Target, a DUF5625 family protein from the Pseudomonas syringae group (possibly a single domain of it): MINLTIEDDDSYAVQLDYPYVEGDSSGRKKIWVAAGGDVQKASGHWEATGAPFDIETIVLDAQSGVEIHHSSVAHPKLTSWGSGALRAEVSRLRLKEGNYKVLVRRIGSAGDLVGVKVNVSVVKAYHGK

Starting nanobody (VHH): QVQLQESGGGLVQAGGSLRLSCAASGRTFRLYIMGWFRQAPGKEREFVAAIHLYVDRTKYVDSVKGRFTISRDNSKNTVYLEMNSLKPEDTAVYYCGAAERATAPLDIRKDYIYWGQGTQVTVSS

This is the structural model for those sequences.
Amino acid sequence: MINLTIEDDDSYAVQLDYPYVEGDSSGRKKIWVAAGGDVQKASGHWEATGAPFDIETIVLDAQSGVEIHHSSVAHPKLTSWGSGALRAEVSRLRLKEGNYKVLVRRIGSAGDLVGVKVNVSVVKAYHGK
Amino acid sequence: QVQLQESGGGLVQAGGSLRLSCAASGRTFRLYIMGWFRQAPGKEREFVAAIHLYVDRTKYVDSVKGRFTISRDNSKNTVYLEMNSLKPEDTAVYYCGAAERATAPLDIRKDYIYWGQGTQVTVSS
Repeated sequence: MINLTIEDDDSYAVQLDYPYVEGDSSGRKKIWVAAGGDVQKASGHWEATGAPFDIETIVLDAQSGVEIHHSSVAHPKLTSWGSGALRAEVSRLRLKEGNYKVLVRRIGSAGDLVGVKVNVSVVKAYHGK
Repeated sequence: QVQLQESGGGLVQAGGSLRLSCAASGRTFRLYIMGWFRQAPGKEREFVAAIHLYVDRTKYVDSVKGRFTISRDNSKNTVYLEMNSLKPEDTAVYYCGAAERATAPLDIRKDYIYWGQGTQVTVSS
């Protein structure tokens, strides 16, 4: 799926990106709802249902092909947004300096996300604790 | 569950060529390795060739190096064995195998947990 070069030993997040056109609040809202983003219930309680699918993530060492990491998440929830994309973290792992391949698979229906572009990215994980 | 289906076997004269195919279906996402083993009558199933499905790694038994080429088409979940310069000693039932975990070398027979039905290759002199 993607080739990944890691230059610093650190924690990294694998995430889905749902791009939207900046300023298109209707388009952004449609993706938010389709990805099961937070909505306020009649009780005043905020609830997120997440995407209509599960995500399976595999990370391989790029030279040996040895499995470094395997995880899955049910109904991934939006974890960040802004700068033209909504984003859902689907896996988190520590990686050493090196080269990897990242494989991501959707399990189940795209639901209302049919026709929405979905990208995969890997970023350093936030450490704020 | 993964199912493997071999095809392409047959009878060929020594020095000839055959191309075997192995198509995988089912839950193929965690298949990392596919390979070919062969079994002549009265002998154990022996490793022939294997390919990693995601990185550029192949392995061949020494007796087939330079004559056999393994390749893959991930869009079809299919692996091929191009067999050239065939010899009578290549006569065997050829089995496709697949492994879900690539924590070991490509030629470890016990890592292959899915198997096809086999296809007969007969090389006459």

The site is a stretch of target strands, where Ile58, Leu60 and Leu103 form a hydrophobic patch bordered by Glu56, His70, Lys101 and Arg105, together with a loop running from Ala62 to Glu67. The starting binder meets the strands and Glu67 through CDR1 (Phe29, Arg30, Tyr32), while CDR2 (His52, Tyr54, Val55, Arg57) covers the loop and the edge of the patch. Numbering is sequential along each chain and follows no antibody scheme. All structures and binding outcomes here are computed, and none is measured. Each variant is built on and compared with the working design, the best so far.

F29I ranks lower than the starting design. The binder's Phe29 lies across target Glu56, Ile58, Leu103, Val104 and Arg105, whereas isoleucine reaches only Arg105. The smaller, branched side chain probably cannot cover the strands as the flat ring does.

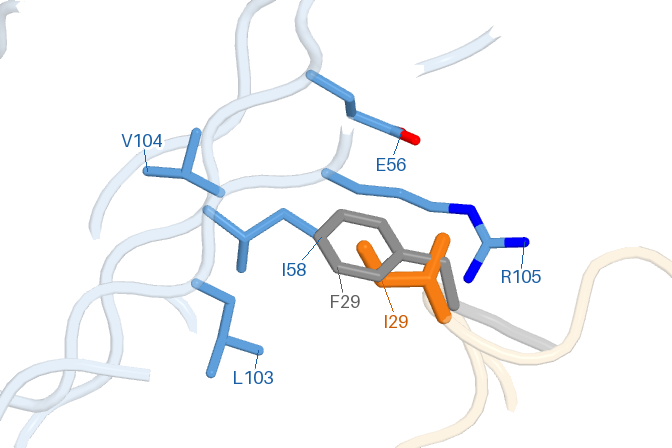
F29I beside target Glu56, Ile58, Leu103, Val104 and Arg105, with the old side chain gray, the new one orange and target residues blue. Throughout, dashed lines are the polar contacts of just the one model drawn; the text follows the consensus of the predictions, so the two can differ.

Y54K with R101Y is predicted to diminish binding sharply, and the complex cannot be modelled reliably. The binder's Tyr54 rests on target Leu60 and Leu103, a poor setting for a charge, while its Arg101 has no stable contact. Lysine is the likelier cause, though the swaps are not separated.

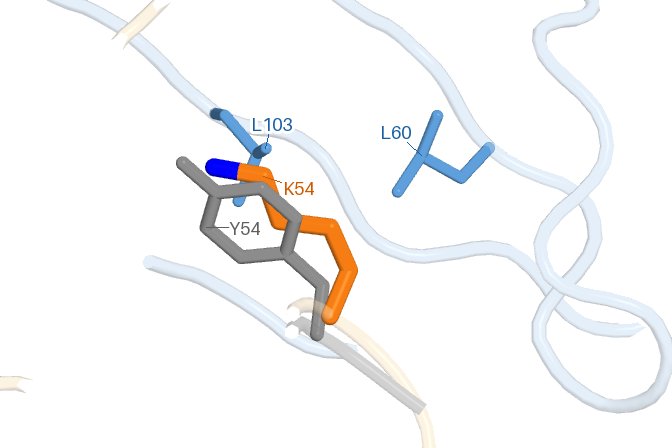
Y54K near target Leu60 and Leu103, with the variant laid onto the earlier design's pose.

With F29W and V55Y, computed binding goes far down and the binder's position becomes uncertain. Both swaps add bulk, one on the strands and one where the binder's Val55 fits against target Ala62, Gly65 and Lys101. Crowding at either spot could be responsible.

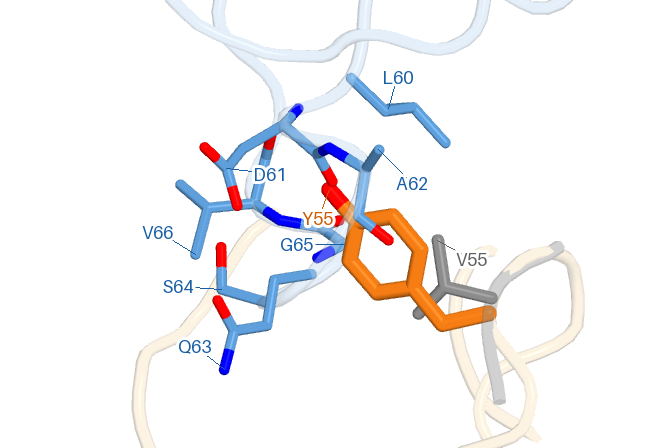
V55Y along the target stretch from Leu60 to Val66, with the variant superimposed on the earlier pose.

The variant carrying F29D, Y32V and Y54N is expected to be a much weaker binder, and no dependable pose emerges. It strips the aromatic rings from the hydrophobic patch, plausibly too much to lose at once. That includes the binder's Tyr32, which lies on target Ile58 and Leu60 and hydrogen-bonds to Glu67.

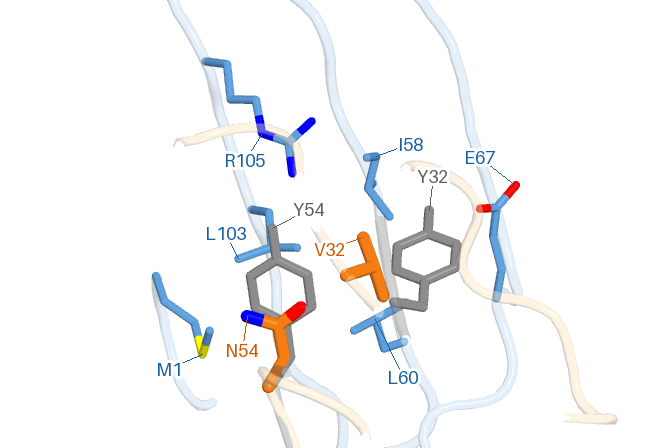
Y54N and Y32V among target Met1, Ile58, Leu60, Glu67, Leu103 and Arg105.

F29Y plus R57Q ranks far lower, with no trustworthy placement. Tyrosine adds a hydroxyl to the ring lying on the strands. Glutamine replaces the binder's Arg57, which leans on target Ser64 and hydrogen-bonds to its backbone. Either change may be costly.

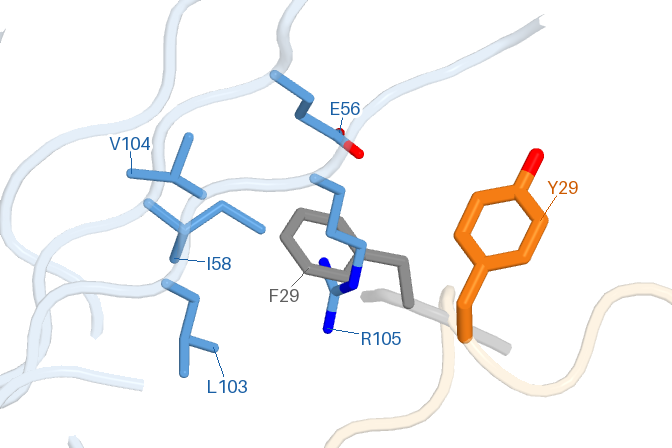
F29Y with target Glu56, Ile58, Leu103, Val104 and Arg105.

R57T alone sends computed binding steeply down and leaves the pose unresolved. Threonine is probably too short to reach the backbone of target Ser64, which suggests that the arginine helps tether this pose to the loop.

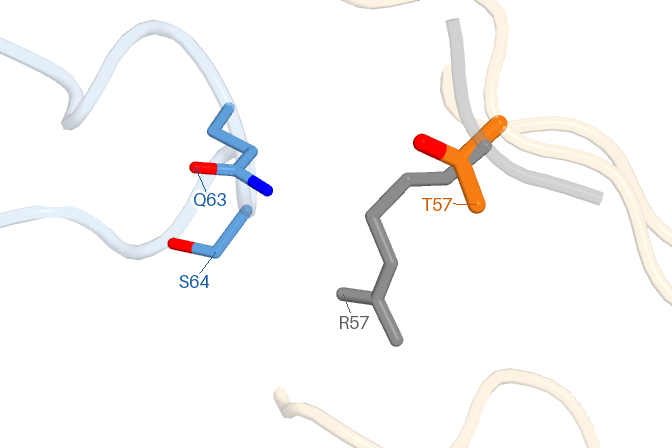
R57T next to target Gln63 and Ser64.

Together, Y54L and V55L are predicted to diminish binding greatly, again without a reliable model. Both positions stay hydrophobic, so shape seems to matter: leucine may fail to replace the ring on target Leu60 and Leu103, or may be too long for valine's place by Ala62 and Gly65.

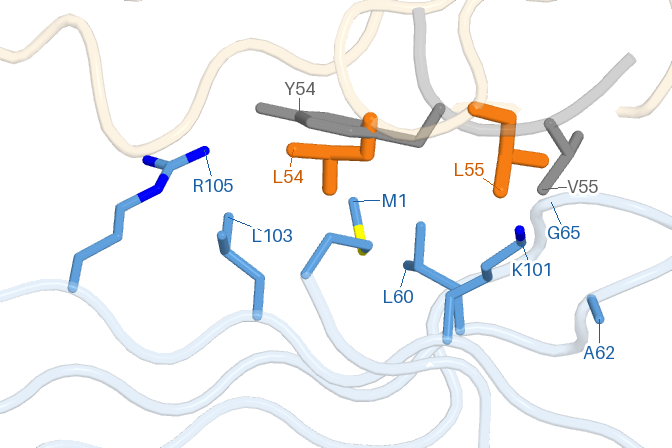
V55L and Y54L with target Met1, Leu60, Ala62, Gly65, Lys101, Leu103 and Arg105.

E100R ranks higher and becomes the working design. Neither side chain at this CDR3 position makes a lasting contact with the target, so contacts do not explain the gain. The charge reversal may suit a site bearing Glu56 and Glu67.

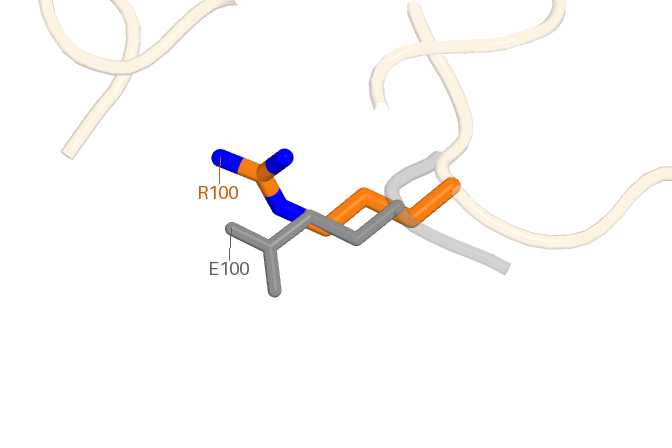
E100R, with no target residue close enough to be drawn.

R30L is expected to give a weaker binder. The binder's Arg30 forms a salt bridge with target Glu67 and lies against Ile58 and His70, while leucine finds no regular partner. Neighbouring Phe29 also lifts off target Ile58 and Leu103, so in this pose the arginine appears to hold CDR1 in place.

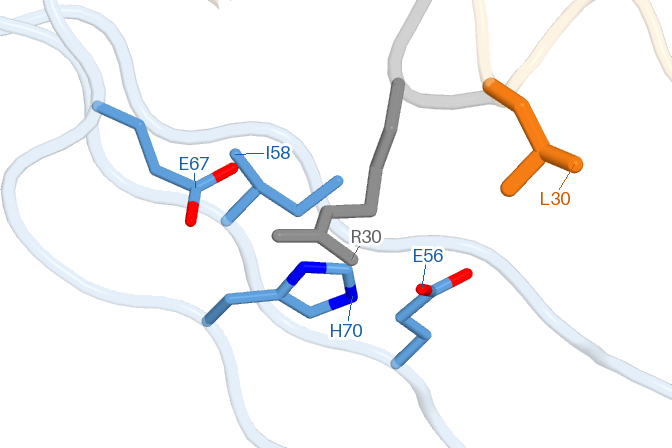
R30L near target Glu56, Ile58, Glu67 and His70.

F29Q with R57T ranks far below the working design. The binder's Gln29 hydrogen-bonds to target Glu56 and still meets Arg105, but gives up Ile58 and Leu103. Its Thr57 loses target Ser64 and only grazes Gln63. The new hydrogen bond evidently cannot make up for these losses.

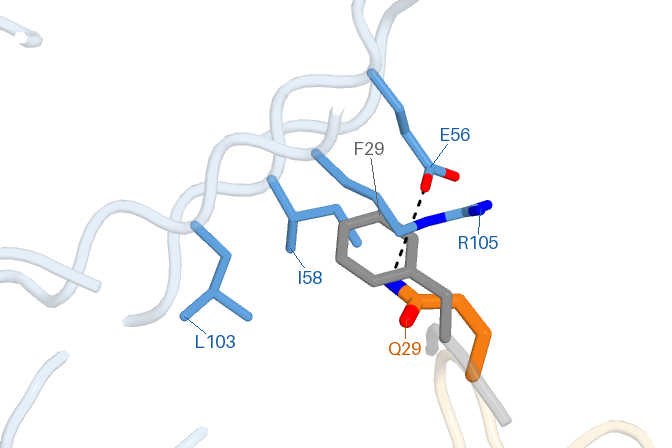
F29Q beside target Glu56, Ile58, Leu103 and Arg105.

Combining R30L, Y32I and R57K is predicted to boost binding, and this variant takes over as the working design. The binder shifts on the target. Its Ile32 sits on target Ile58 and Leu103, a good hydrophobic match, in place of tyrosine's contacts with Ile58, Leu60 and Glu67. Leu30 gives up the salt bridge and makes a backbone hydrogen bond to target Arg105, and Lys57 stays against Ser64 without the hydrogen bond.

In this pose the binder's Phe29 leaves target Glu56, Ile58 and Leu103. Its Arg100 now forms a salt bridge with Glu56 and a backbone hydrogen bond to target Arg105, despite the like charges being close. R30L ranks lower on its own, so the gain seems to depend on the rearrangement, and no single swap can be credited.

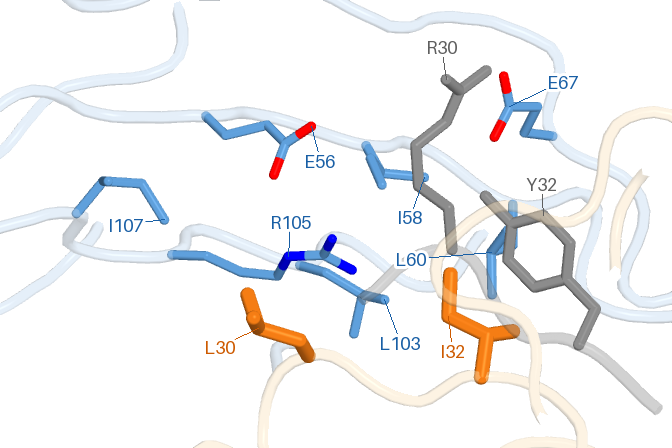
Y32I and R30L with target Glu56, Ile58, Leu60, Glu67, Leu103, Arg105 and Ile107.

Computed binding goes far down with I32W, R100D and A102V, and no convincing pose remains. Tryptophan may overfill isoleucine's place on target Ile58 and Leu103, and aspartate would repel target Glu56 where arginine pairs with it. Valine could also crowd the backbone hydrogen bonds between the binder's Ala102 and target Glu67.

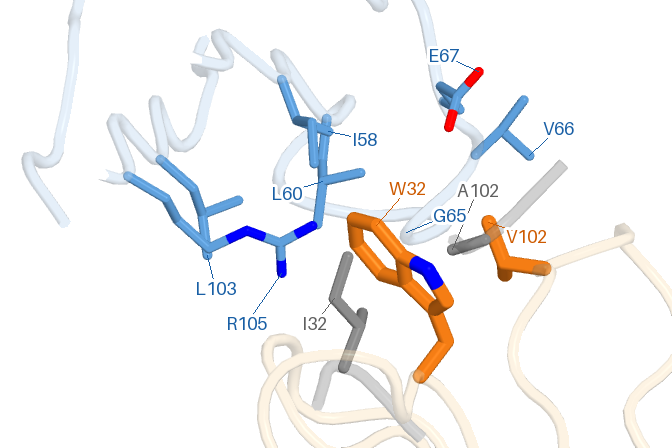
I32W and A102V among target Ile58, Leu60, Gly65, Val66, Glu67, Leu103 and Arg105.

F29D with I108P is expected to be a stronger binder, and both swaps are carried forward. By now the binder's Phe29 only brushes target Arg105 and Arg106, so little packing is lost, and aspartate, itself just grazing Arg105, may suit that positive surface. Binder position 108 stays off the target, but the binder's Pro105 gains contact with target Val66, perhaps because the new proline reshapes CDR3. The contacts do not settle which swap helps.

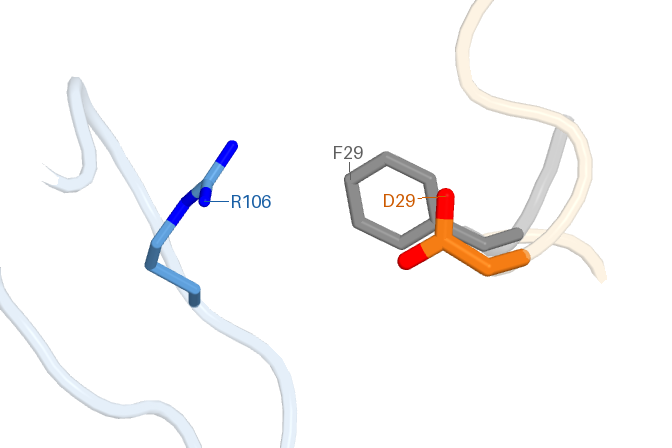
F29D near target Arg106.

The variant with L30R, I32L and R100E ranks much lower. The binder's Arg30 loses the backbone hydrogen bond to target Arg105, Leu32 only skims the patch, and Glu100 has no link to Glu56 or Arg105. Elsewhere, binder Arg27 loses its hydrogen bond to the backbone of target Arg106, and binder Thr103 leaves Glu67 as Arg101 settles against it. Restoring the original residues at 30 and 100 does not bring back the earlier salt bridge.

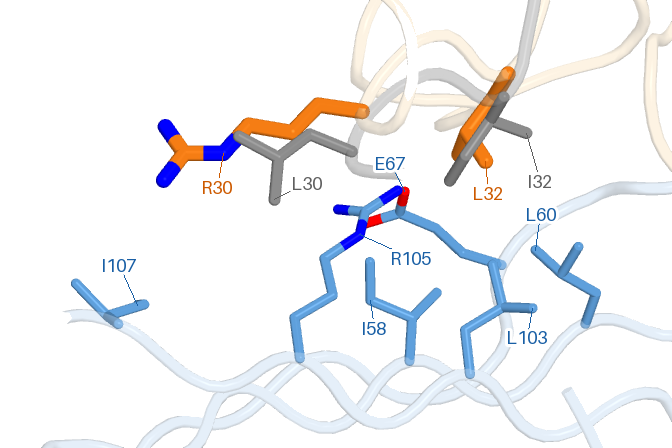
I32L and L30R with target Ile58, Leu60, Glu67, Leu103, Arg105 and Ile107.

R27K and I32V together are predicted to diminish binding. Both are conservative, yet the binder's Lys27 misses the backbone of target Arg106, and Val32 makes only glancing contact with target Leu60, Leu103 and Arg105. Each side chain probably falls short, and new packing of binder Arg101 on target Glu67 does not compensate.

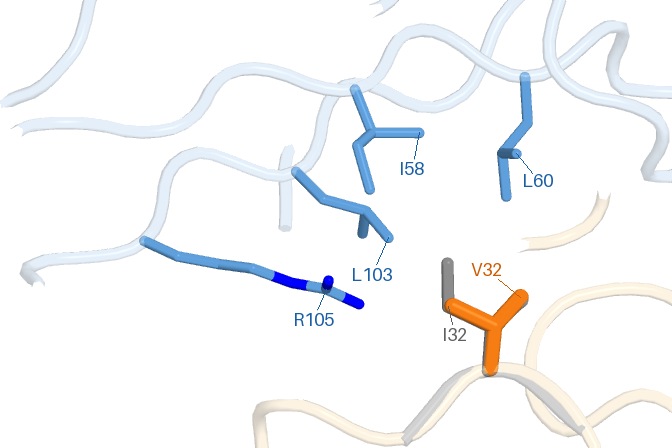
I32V near target Ile58, Leu60, Leu103 and Arg105.

Y54Q by itself is expected to make a far weaker binder, with no well-defined pose. The binder's Tyr54 here covers target Met1, Leu60 and Leu103, and a flexible, polar glutamine is presumably a poor substitute for a ring on that nonpolar surface.

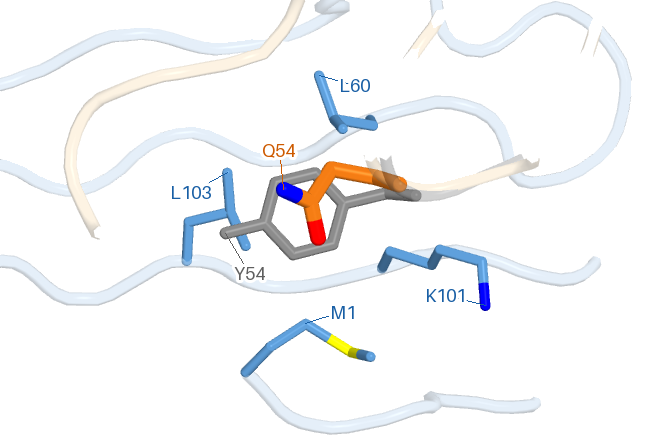
Y54Q by target Met1, Leu60, Lys101 and Leu103, with the variant laid onto the earlier pose.

With L30W, H52E and A102S, computed binding drops heavily and the binder cannot be placed with confidence. Tryptophan adds bulk beside target Arg105. Glutamate removes the binder's His52, which rests on target Gly65 and hydrogen-bonds to its backbone, and serine alters the residue that bonds to Glu67. Any of these could contribute.

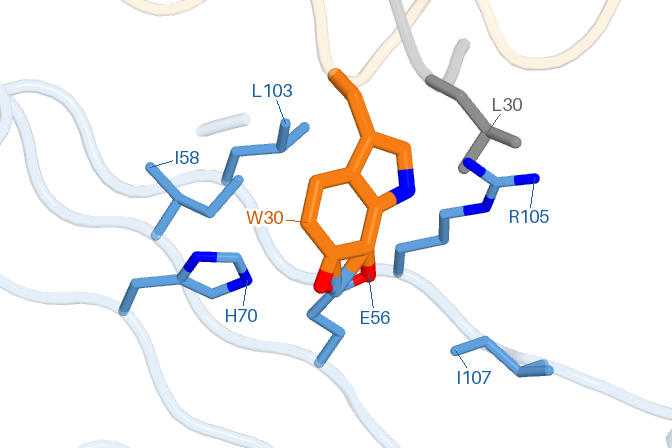
L30W with target Glu56, Ile58, His70, Leu103, Arg105 and Ile107.

The best design carries F29D, R30L, Y32I, R57K, E100R and I108P. It ranks far higher than the start, and its interface is predicted with confidence.

Final nanobody: QVQLQESGGGLVQAGGSLRLSCAASGRTDLLIIMGWFRQAPGKEREFVAAIHLYVDKTKYVDSVKGRFTISRDNSKNTVYLEMNSLKPEDTAVYYCGAARRATAPLDPRKDYIYWGQGTQVTVSS

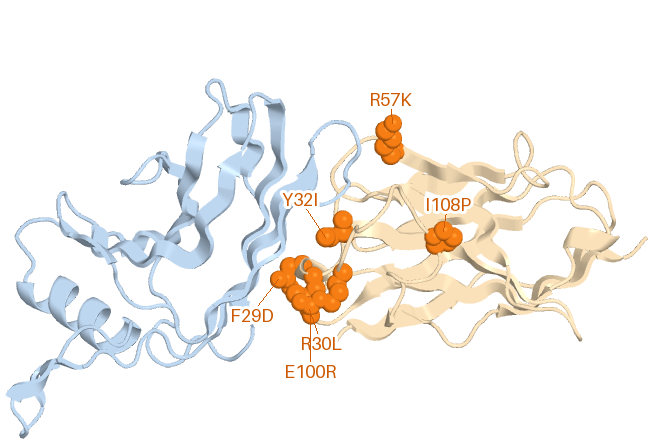
The final complex, with the target pale blue, the binder pale orange and side chains that differ from the start as orange spheres.

On this target the predictions favor a close-fitting cover for the hydrophobic patch: binder Ile32 on target Ile58 and Leu103, and binder Tyr54 on Met1, Leu60 and Leu103. Along the target loop they favor His52 bonded to the Gly65 backbone, a compact Val55, and a small Ala102 whose backbone bonds to Glu67, with binder Thr103 on Glu67 and Pro105 on Val66. Long basic side chains suit the rim, where binder Arg100 pairs with target Glu56, Arg101 with Glu67 and His70, and Arg27 with the Arg106 backbone.

Some preferences follow the pose. Phe29 and Arg30 are favored in the starting arrangement, whereas the shifted one accepts Asp29 and places Leu30 against target Arg105. The predictions argue against replacing Tyr54 and against shortening position 57 to threonine. Less directly, since these swaps come only in combinations, they also disfavor added bulk at 55 or 102, tryptophan at 30 or 32, leucine or valine at 32, and a return to an acid at 100.